Researcher: How does a nanobody grip a largely helical surface where greasy side chains lie among polar and charged ones? It has to cover the former without stranding the latter away from water. The target is a membrane lipoprotein from an unclassified Caudoviricetes phage.

The target sequence is: MMNKLLILIAALSTPAMAEPVSCDAIGQVAESIMMARQAEQPISKVMALVDGHGMSAVKPLVIEAYKRSSYSTESYQKKAIAEFRNDIELICYEGK

The starting nanobody is: EVQLVESGGGLVQAGGSLRLSCVASGITIKDDTMAWYRQPPGNERDWVATIFYVLTMYADSVKGRFTVSRDNAKNTLYLQMNSLEPEDTATYYCWDKDNQIWGQGTLVTVSS

Backbone model:
């Protein structure tokens, strides 16, 4: 469901009274989350990380990553990671 | 035996640079949340930086001066410290959050 992801990207990209979040920065977050997903790390570990660093706004991104399949081969894992990061960066650029 | 061993500390003049290393043995750190902490003389241990895969996070006091990185082939965590100030004087500790393991610490002294 793209609406929740769009709201997340818009919230993170809003330049209200804070420094704007770059699409590269959002992409790094997406990449790290999908790397954890492909390594079959528990979702609770990733959620605890984002809570511990004041990044609770990205929890919908964690959920979207964990809805995707994980793979047993390194090449498929790398493809899944790149595709997820690109999908999130695309949404980010579209909202700008 | 699971160990984190820091090295690279020493005496350096203000404005200088140091690179700290933390070599892990008995565990593989590539999937772990790894962090640097420091304990200034007579003070509590303070968070410095965290790395999780490609995501890096820093305390405000070190942003733009310090860089955390990891070499997974060497199972080693790094802290590049630039533009050092006397208030950076501390014992620096490597922390593996997943395994709850601390290193022994390495002393950094920044002189005026």
């Amino acid at each position: 469901m793209m609406n929740k992801l769009l709201i997340l990207i818009a919230a993170l990209s809003t330049p209200a009274m804070a420094e704007p979040v770059s699409c590269d920065a959002i992409g790094q977050v997406a990449e790290s989350i999908m790397m954890a997903r492909q390594a079959e790390q528990p979702i609770s570990k990733v959620m605890a990380l984002v809570d511990g660093h004041g990044m609770s706004a990205v929890k919908p991104l964690v959920i979207e990553a964990y809805k995707r399949s994980s793979y047993s081969t390194e090449s498929y894992q790398k493809k899944a990671i790149a595709e997820f990061r690109n999908d999130i960066e695309l949404i980010c650029y579209e909202g700008k | 035996e699971v160990q984190l061993v820091e090295s690279g500390g020493g005496l350096v003049q203000a404005g200088g640079s140091l690179r700290l290393s933390c070599v892990a043995s008995g565990i593989t750190i590539k999937d772990d949340t790894m962090a640097w902490y420091r304990q200034p003389p007579g003070n509590e241990r303070d968070w410095v930086a965290t790395i999780f895969y490609v995501l890096t996070m820093y305390a405000d006091s070190v942003k733009g001066r310090f860089t955390v990185s990891r070499d997974n082939a060497k199972n080693t965590l790094y802290l590049q410290m630039n533009s050092l100030e006397p208030e950076d004087t501390a014992t620096y500790y490597c922390w593996d959050k997943d395994n709850q393991i601390w290193g022994q610490g390495t002393l950094v002294t920044v002189s005026s």

Modeller: Every structure and binding effect here is computed, not measured. Numbering runs sequentially along each chain, without an antibody scheme. Initially, the binder's CDR2 loop makes most of the contacts, around target S32, A36 and H53, while CDR1 and CDR3 reach target K45.

Researcher: The first mutant combines T33V, Y53R and L55Y. Binder T33 touches target L49, Y53 lies against target S32, M35 and A36, and L55 has a backbone hydrogen bond to S32. Is this an improvement?

Modeller: No, a large predicted regression. No reliable pose emerges, and the blame can't be divided among the mutations. The starting sequence remains the working design.

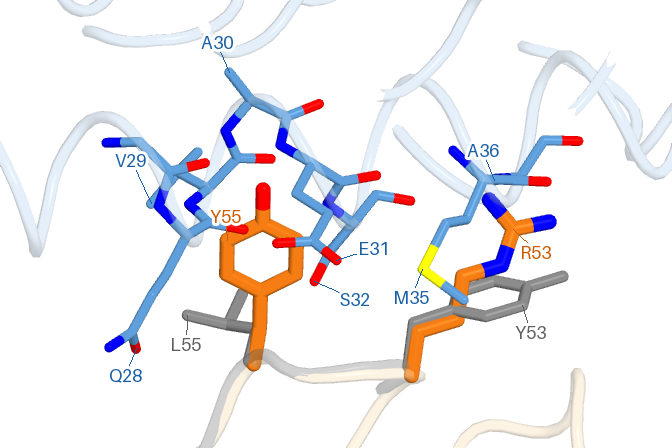
L55Y and Y53R overlaid on the earlier pose near target Q28, S32 and M35, with old side chains gray, new ones orange and target residues blue. Each close-up shows one of several predicted models, with close polar atoms joined by dashes; some don't hold up in repeat predictions, and the text doesn't count them.

Researcher: Binder V54 touches target Q28 and E31 and makes a backbone hydrogen bond to S32, while binder M57 rests on target H53. Gain, loss or no change from V54I and M57I together with Y53W?

Modeller: A heavy predicted loss, with no dependable placement. Tryptophan may be too bulky for the tyrosine's spot, but either isoleucine could also be responsible.

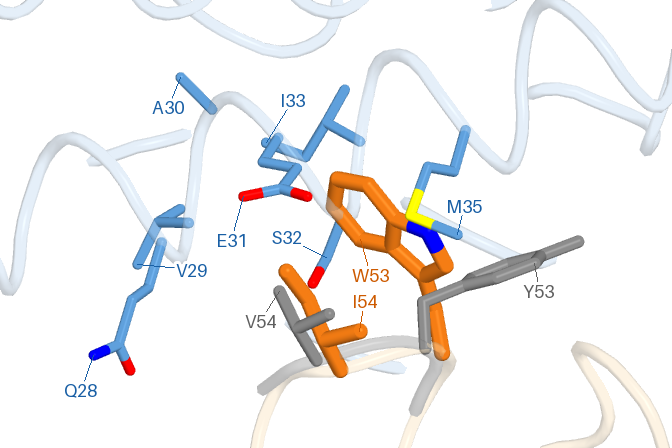
Y53W and V54I superimposed on the earlier pose, beside target Q28, E31, S32 and M35.

Researcher: Does V54L alone, at that contact with target Q28 and E31, weaken the interaction?

Modeller: No, the modelled interaction tightens, and V54L enters the working design. Leucine keeps the backbone bond and touches target E31 and M35, probably helped by its longer reach. Binder D31 and Y53 gain hydrogen bonds to target Q41, while binder F52 meets target V46 and loses its backbone bond to S32.

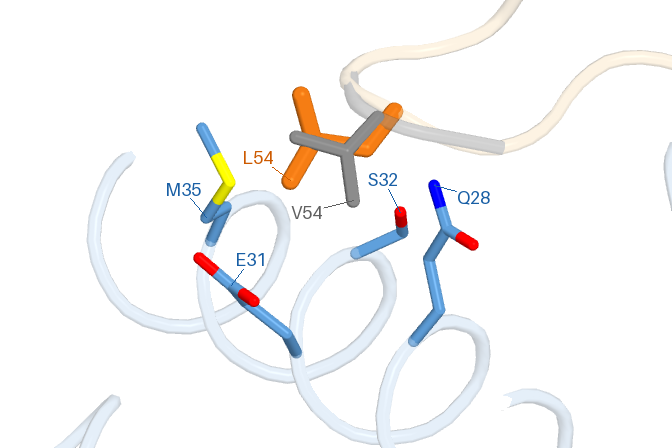
V54L with target Q28, E31, S32 and M35.

Researcher: Binder M57 now lies against target L49, H53 and M55. What's the effect of M57P?

Modeller: Neutral, by prediction, so methionine stays. Proline retains only target H53, while binder T33 picks up target L49. The long side chain seems dispensable.

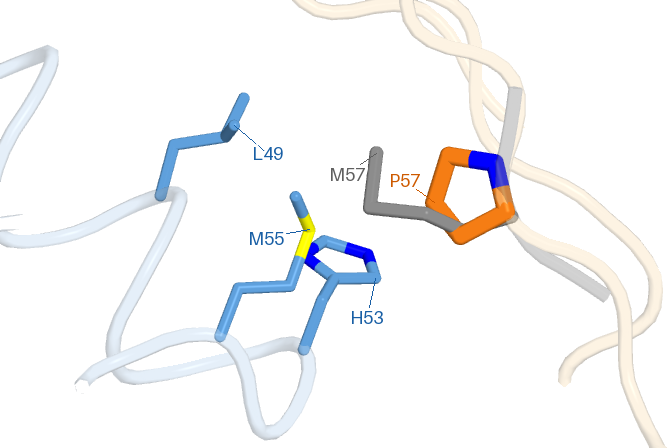
M57P beside target L49, H53 and M55.

Researcher: Binder L55 touches target M55, besides its backbone bond to target S32. Does L55F improve binding?

Modeller: No, predicted binding is far worse, and the mutant has no trustworthy pose. A rigid aromatic ring may not fit where leucine does.

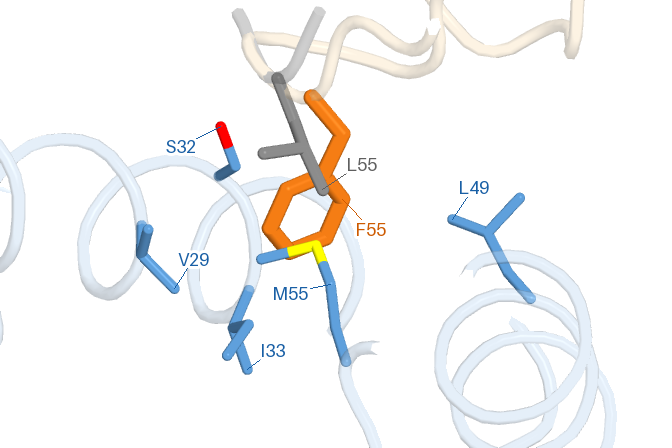
L55F among target V29, S32, I33 and M55.

Researcher: Binder T50 hydrogen-bonds to target H53, Y53 to target Q41, and L55 to target S32. Gain, loss or no change from T50I, Y53I and L55I together?

Modeller: A large computed loss, leaving the pose uncertain. Removing two hydroxyls with polar partners is a plausible cost, though no mutation is isolated.

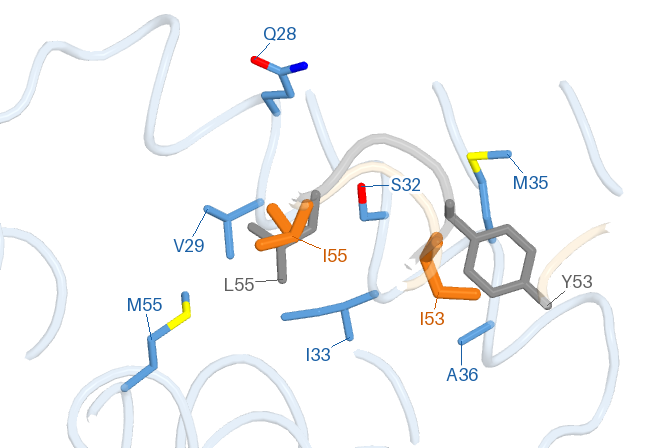
Y53I and L55I placed on the earlier pose, near target S32, M35, A36 and M55.

Researcher: Binder Q100, in CDR3, has no steady contact with the target. Does Q100E weaken the interaction?

Modeller: No, it is predicted to tighten, and the working design takes Q100E. The glutamate has no steady partner either, so contacts don't explain the gain. Longer-range attraction to target K45 is one possibility.

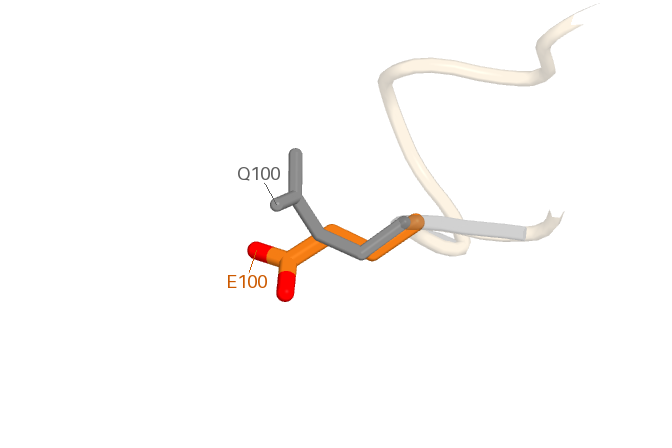
Q100E, with no target residue near enough to draw.

Researcher: Its neighbour N99 also lacks a lasting contact. What's the effect of N99E?

Modeller: Neutral in the predictions, so it isn't kept. This glutamate finds no partner, and extra negative charge apparently doesn't help everywhere.

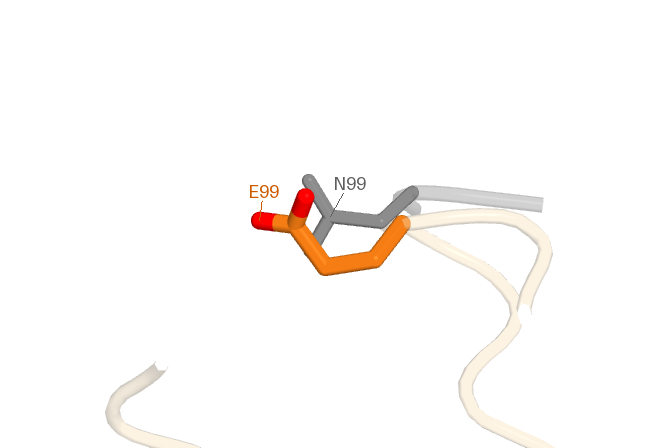
N99E, with no target residue within drawing range.

Researcher: Back in CDR2, binder F52 sits against target A36, V46 and L49. Is F52R an improvement?

Modeller: No, a severe predicted regression, without a credible pose. Arginine would put a charge against a nonpolar patch, which probably can't repay the cost of shedding water.

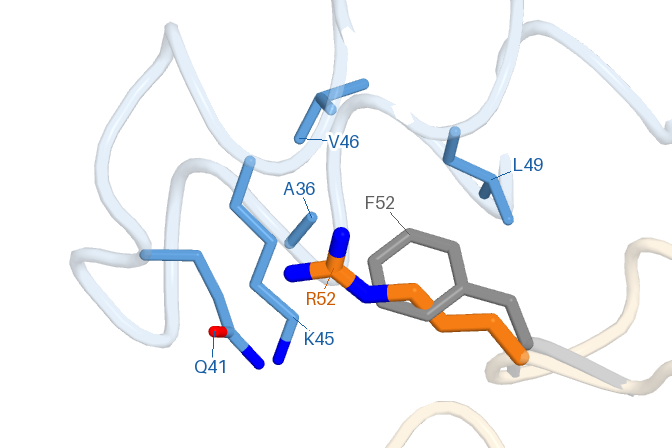
F52R overlaid on the earlier pose, facing target A36, V46 and L49.

Researcher: Gain, loss or no change from F52A, on that same patch?

Modeller: A large predicted loss, again with no settled pose. Alanine is nonpolar, but presumably too small to cover what the ring covers.

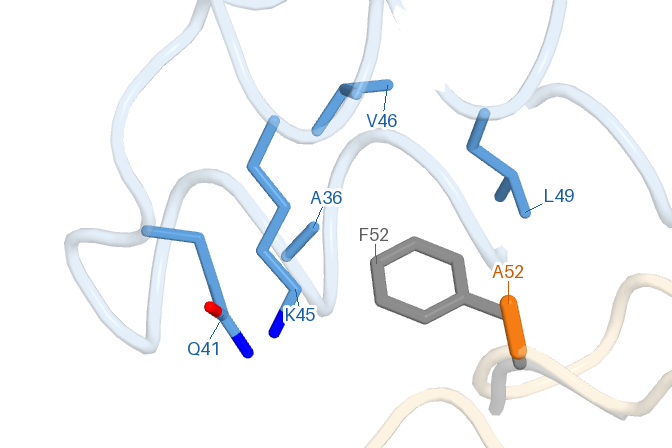
F52A set onto the earlier pose, by target A36, V46 and L49.

Researcher: F52Y adds a hydroxyl to that ring. Does it weaken the interaction?

Modeller: Yes, greatly, in the model. Tyrosine keeps target A36 and L49, trades V46 for K45, and hydrogen-bonds to Q41. Binder D31 and Y53 lose their own bonds to Q41, so the hydroxyl appears to displace existing partners. Phenylalanine stays.

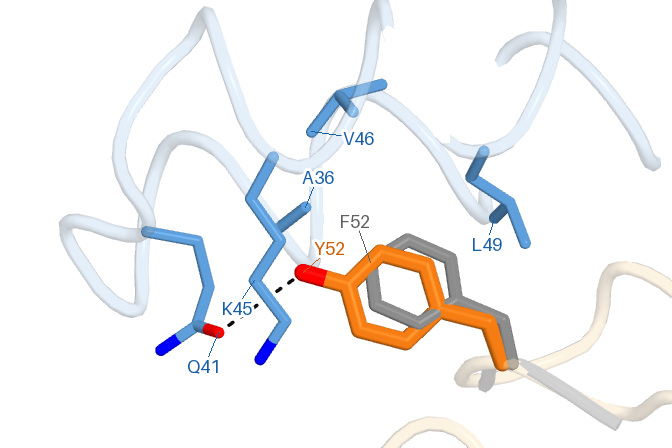
F52Y with target A36, Q41, K45, V46 and L49.

Researcher: Binder M57 currently touches target H53 and M55. What does M57Q do?

Modeller: Negative, and strongly so by prediction. Glutamine hydrogen-bonds to target H53 but leaves M55. Binder T50 loses its bond to H53, and binder F52 loses target V46. Since proline is tolerated, the likely trouble is a polar amide competing for the histidine.

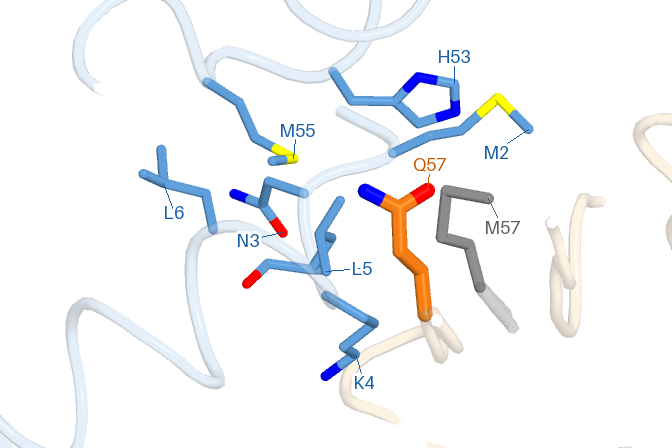
M57Q near target H53, M55 and the stretch from M2 to L6.

Researcher: Binder L54 leans on target E31 and M35. Does L54M improve binding?

Modeller: No, a predicted regression. The backbone bond to target S32 survives, but both packing contacts go. Leucine's branched tip may fill this spot better than a flexible methionine or a shorter valine.

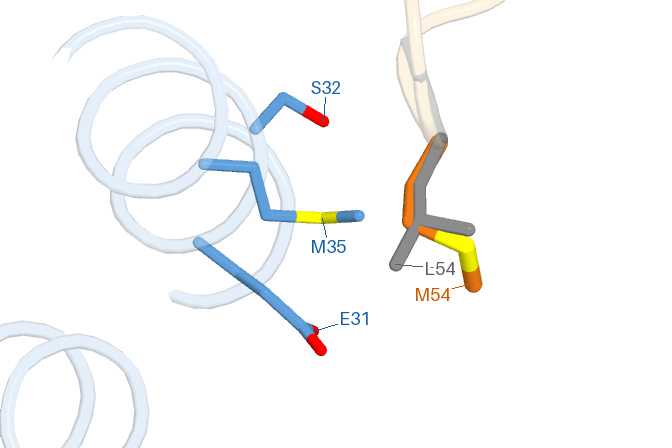
L54M alongside target E31, S32 and M35.

Researcher: In CDR1, binder D31 makes backbone hydrogen bonds to target Q41 and K45, while D32 has no steady contact. Binder L55 still meets target S32 and M55. Gain, loss or no change from D31E, D32N and L55Q?

Modeller: A large modelled loss. Binder E31 keeps both bonds, and N32 remains unengaged. Binder Q55 abandons the leucine's contacts, bonding to the backbone of target Q28 and touching V29, while binder F52 loses target V46. That casts suspicion on L55Q, although the CDR1 mutations could contribute.

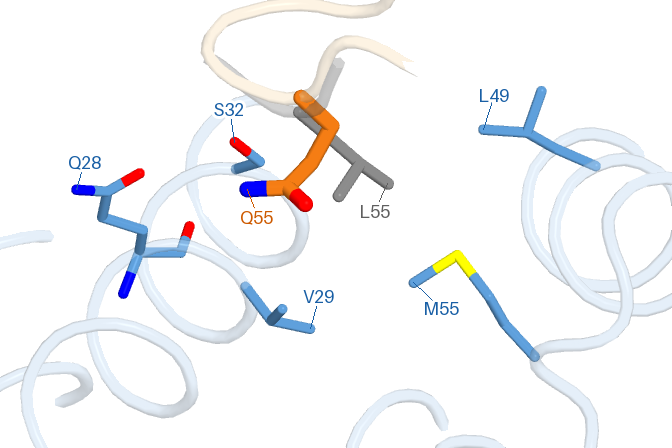
L55Q among target Q28, V29, S32 and M55.

Researcher: Now take M57P, K97F and N99E. Binder M57 touches target H53 and M55, whereas K97 and N99 in CDR3 have no stable partners. Does the combination weaken the interaction?

Modeller: No, the predicted interaction tightens greatly, and all three join the working design. The pose shifts. Binder F97 lies against target Q41, K45 and L49, with a backbone bond to K45. Binder P57 touches target M55, and E99 stays free. Framework Y37 packs against and hydrogen-bonds to target H53, and binder T33 regains target L49. In exchange, binder D31 and Y53 lose their bonds to Q41, and F52 loses target V46.

M57P and N99E are each neutral in earlier designs, so K97F is the likeliest driver, replacing a positive charge with a ring beside target K45. It never appears alone, however, and the mutations may cooperate.

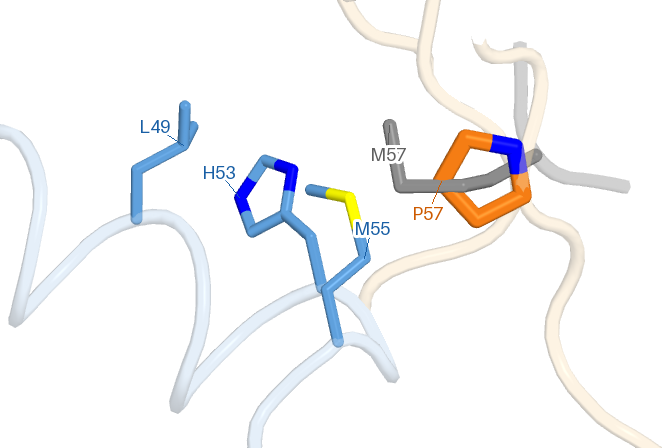
M57P in the combined mutant, with target L49, H53 and M55.

Researcher: In this pose, binder L55 nestles against target Q28, V29 and S32. Is L55A better or worse?

Modeller: Far worse, by prediction, with no convincing pose. As phenylalanine also fails, the position seems to need a side chain of about leucine's size and shape.

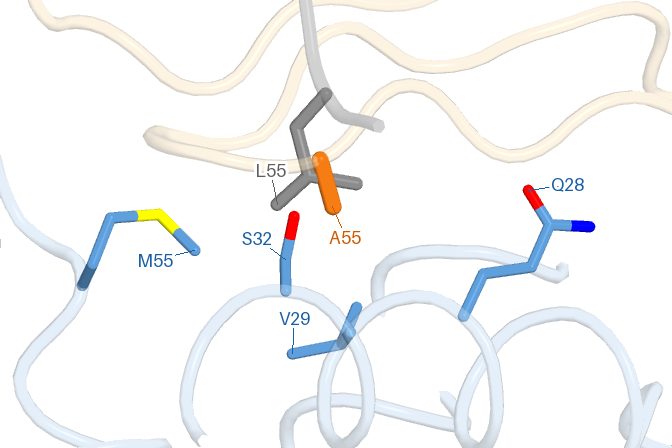
L55A beside target Q28, V29, S32 and M55.

Researcher: Binder Y53 still covers target S32, M35 and A36. Does Y53F represent an improvement?

Modeller: No, a large computed regression. The ring keeps those contacts and adds target Q41. Elsewhere, binder P57 gains target H53, but Y37 loses that histidine entirely and framework W47 loses its hydrogen bond to it. The hydroxyl may help set the binder's orientation, though its local contacts don't show how.

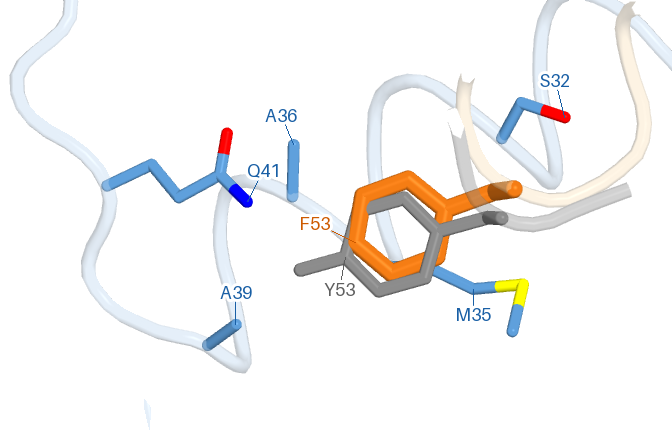
Y53F with target S32, M35, A36 and Q41.

Researcher: Which design comes out best overall?

Modeller: The one carrying V54L, M57P, K97F, N99E and Q100E. It is predicted to bind far better than the start, with a confidently modelled interface.

Its sequence is: EVQLVESGGGLVQAGGSLRLSCVASGITIKDDTMAWYRQPPGNERDWVATIFYLLTPYADSVKGRFTVSRDNAKNTLYLQMNSLEPEDTATYYCWDFDEEIWGQGTLVTVSS

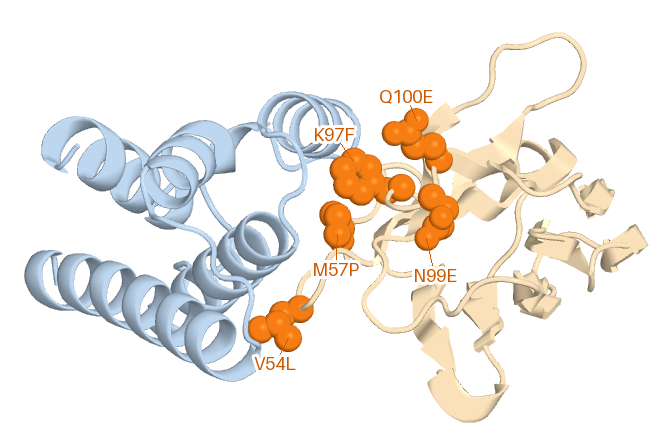
The final complex, with the target pale blue, the binder pale orange and side chains that differ from the start as orange spheres.

Researcher: So what does this target want from a binder?

Modeller: The predictions favor a closely fitted, mostly nonpolar CDR2. That means phenylalanine at 52 against target I33, A36, L49 and M55, tyrosine at 53 over target M35 and A36, and leucines at 54 and 55 around target Q28 and S32. Position 57 accepts methionine or proline.

Around that core, they favor hydrogen bonds from binder Y37, W47 and T50 to target H53. In CDR3, the best design puts aromatic W95 and F97 against target L49, while D98 bonds to target Q41 and E100 ends up in a salt bridge with target K45.

They disfavor charge, truncation or a hydroxyl at binder 52, removing the hydroxyl at 53, methionine at 54, a much larger or smaller residue at 55, and glutamine at 57. A new hydrogen bond is not expected to help when it costs the existing bonds and packing around it.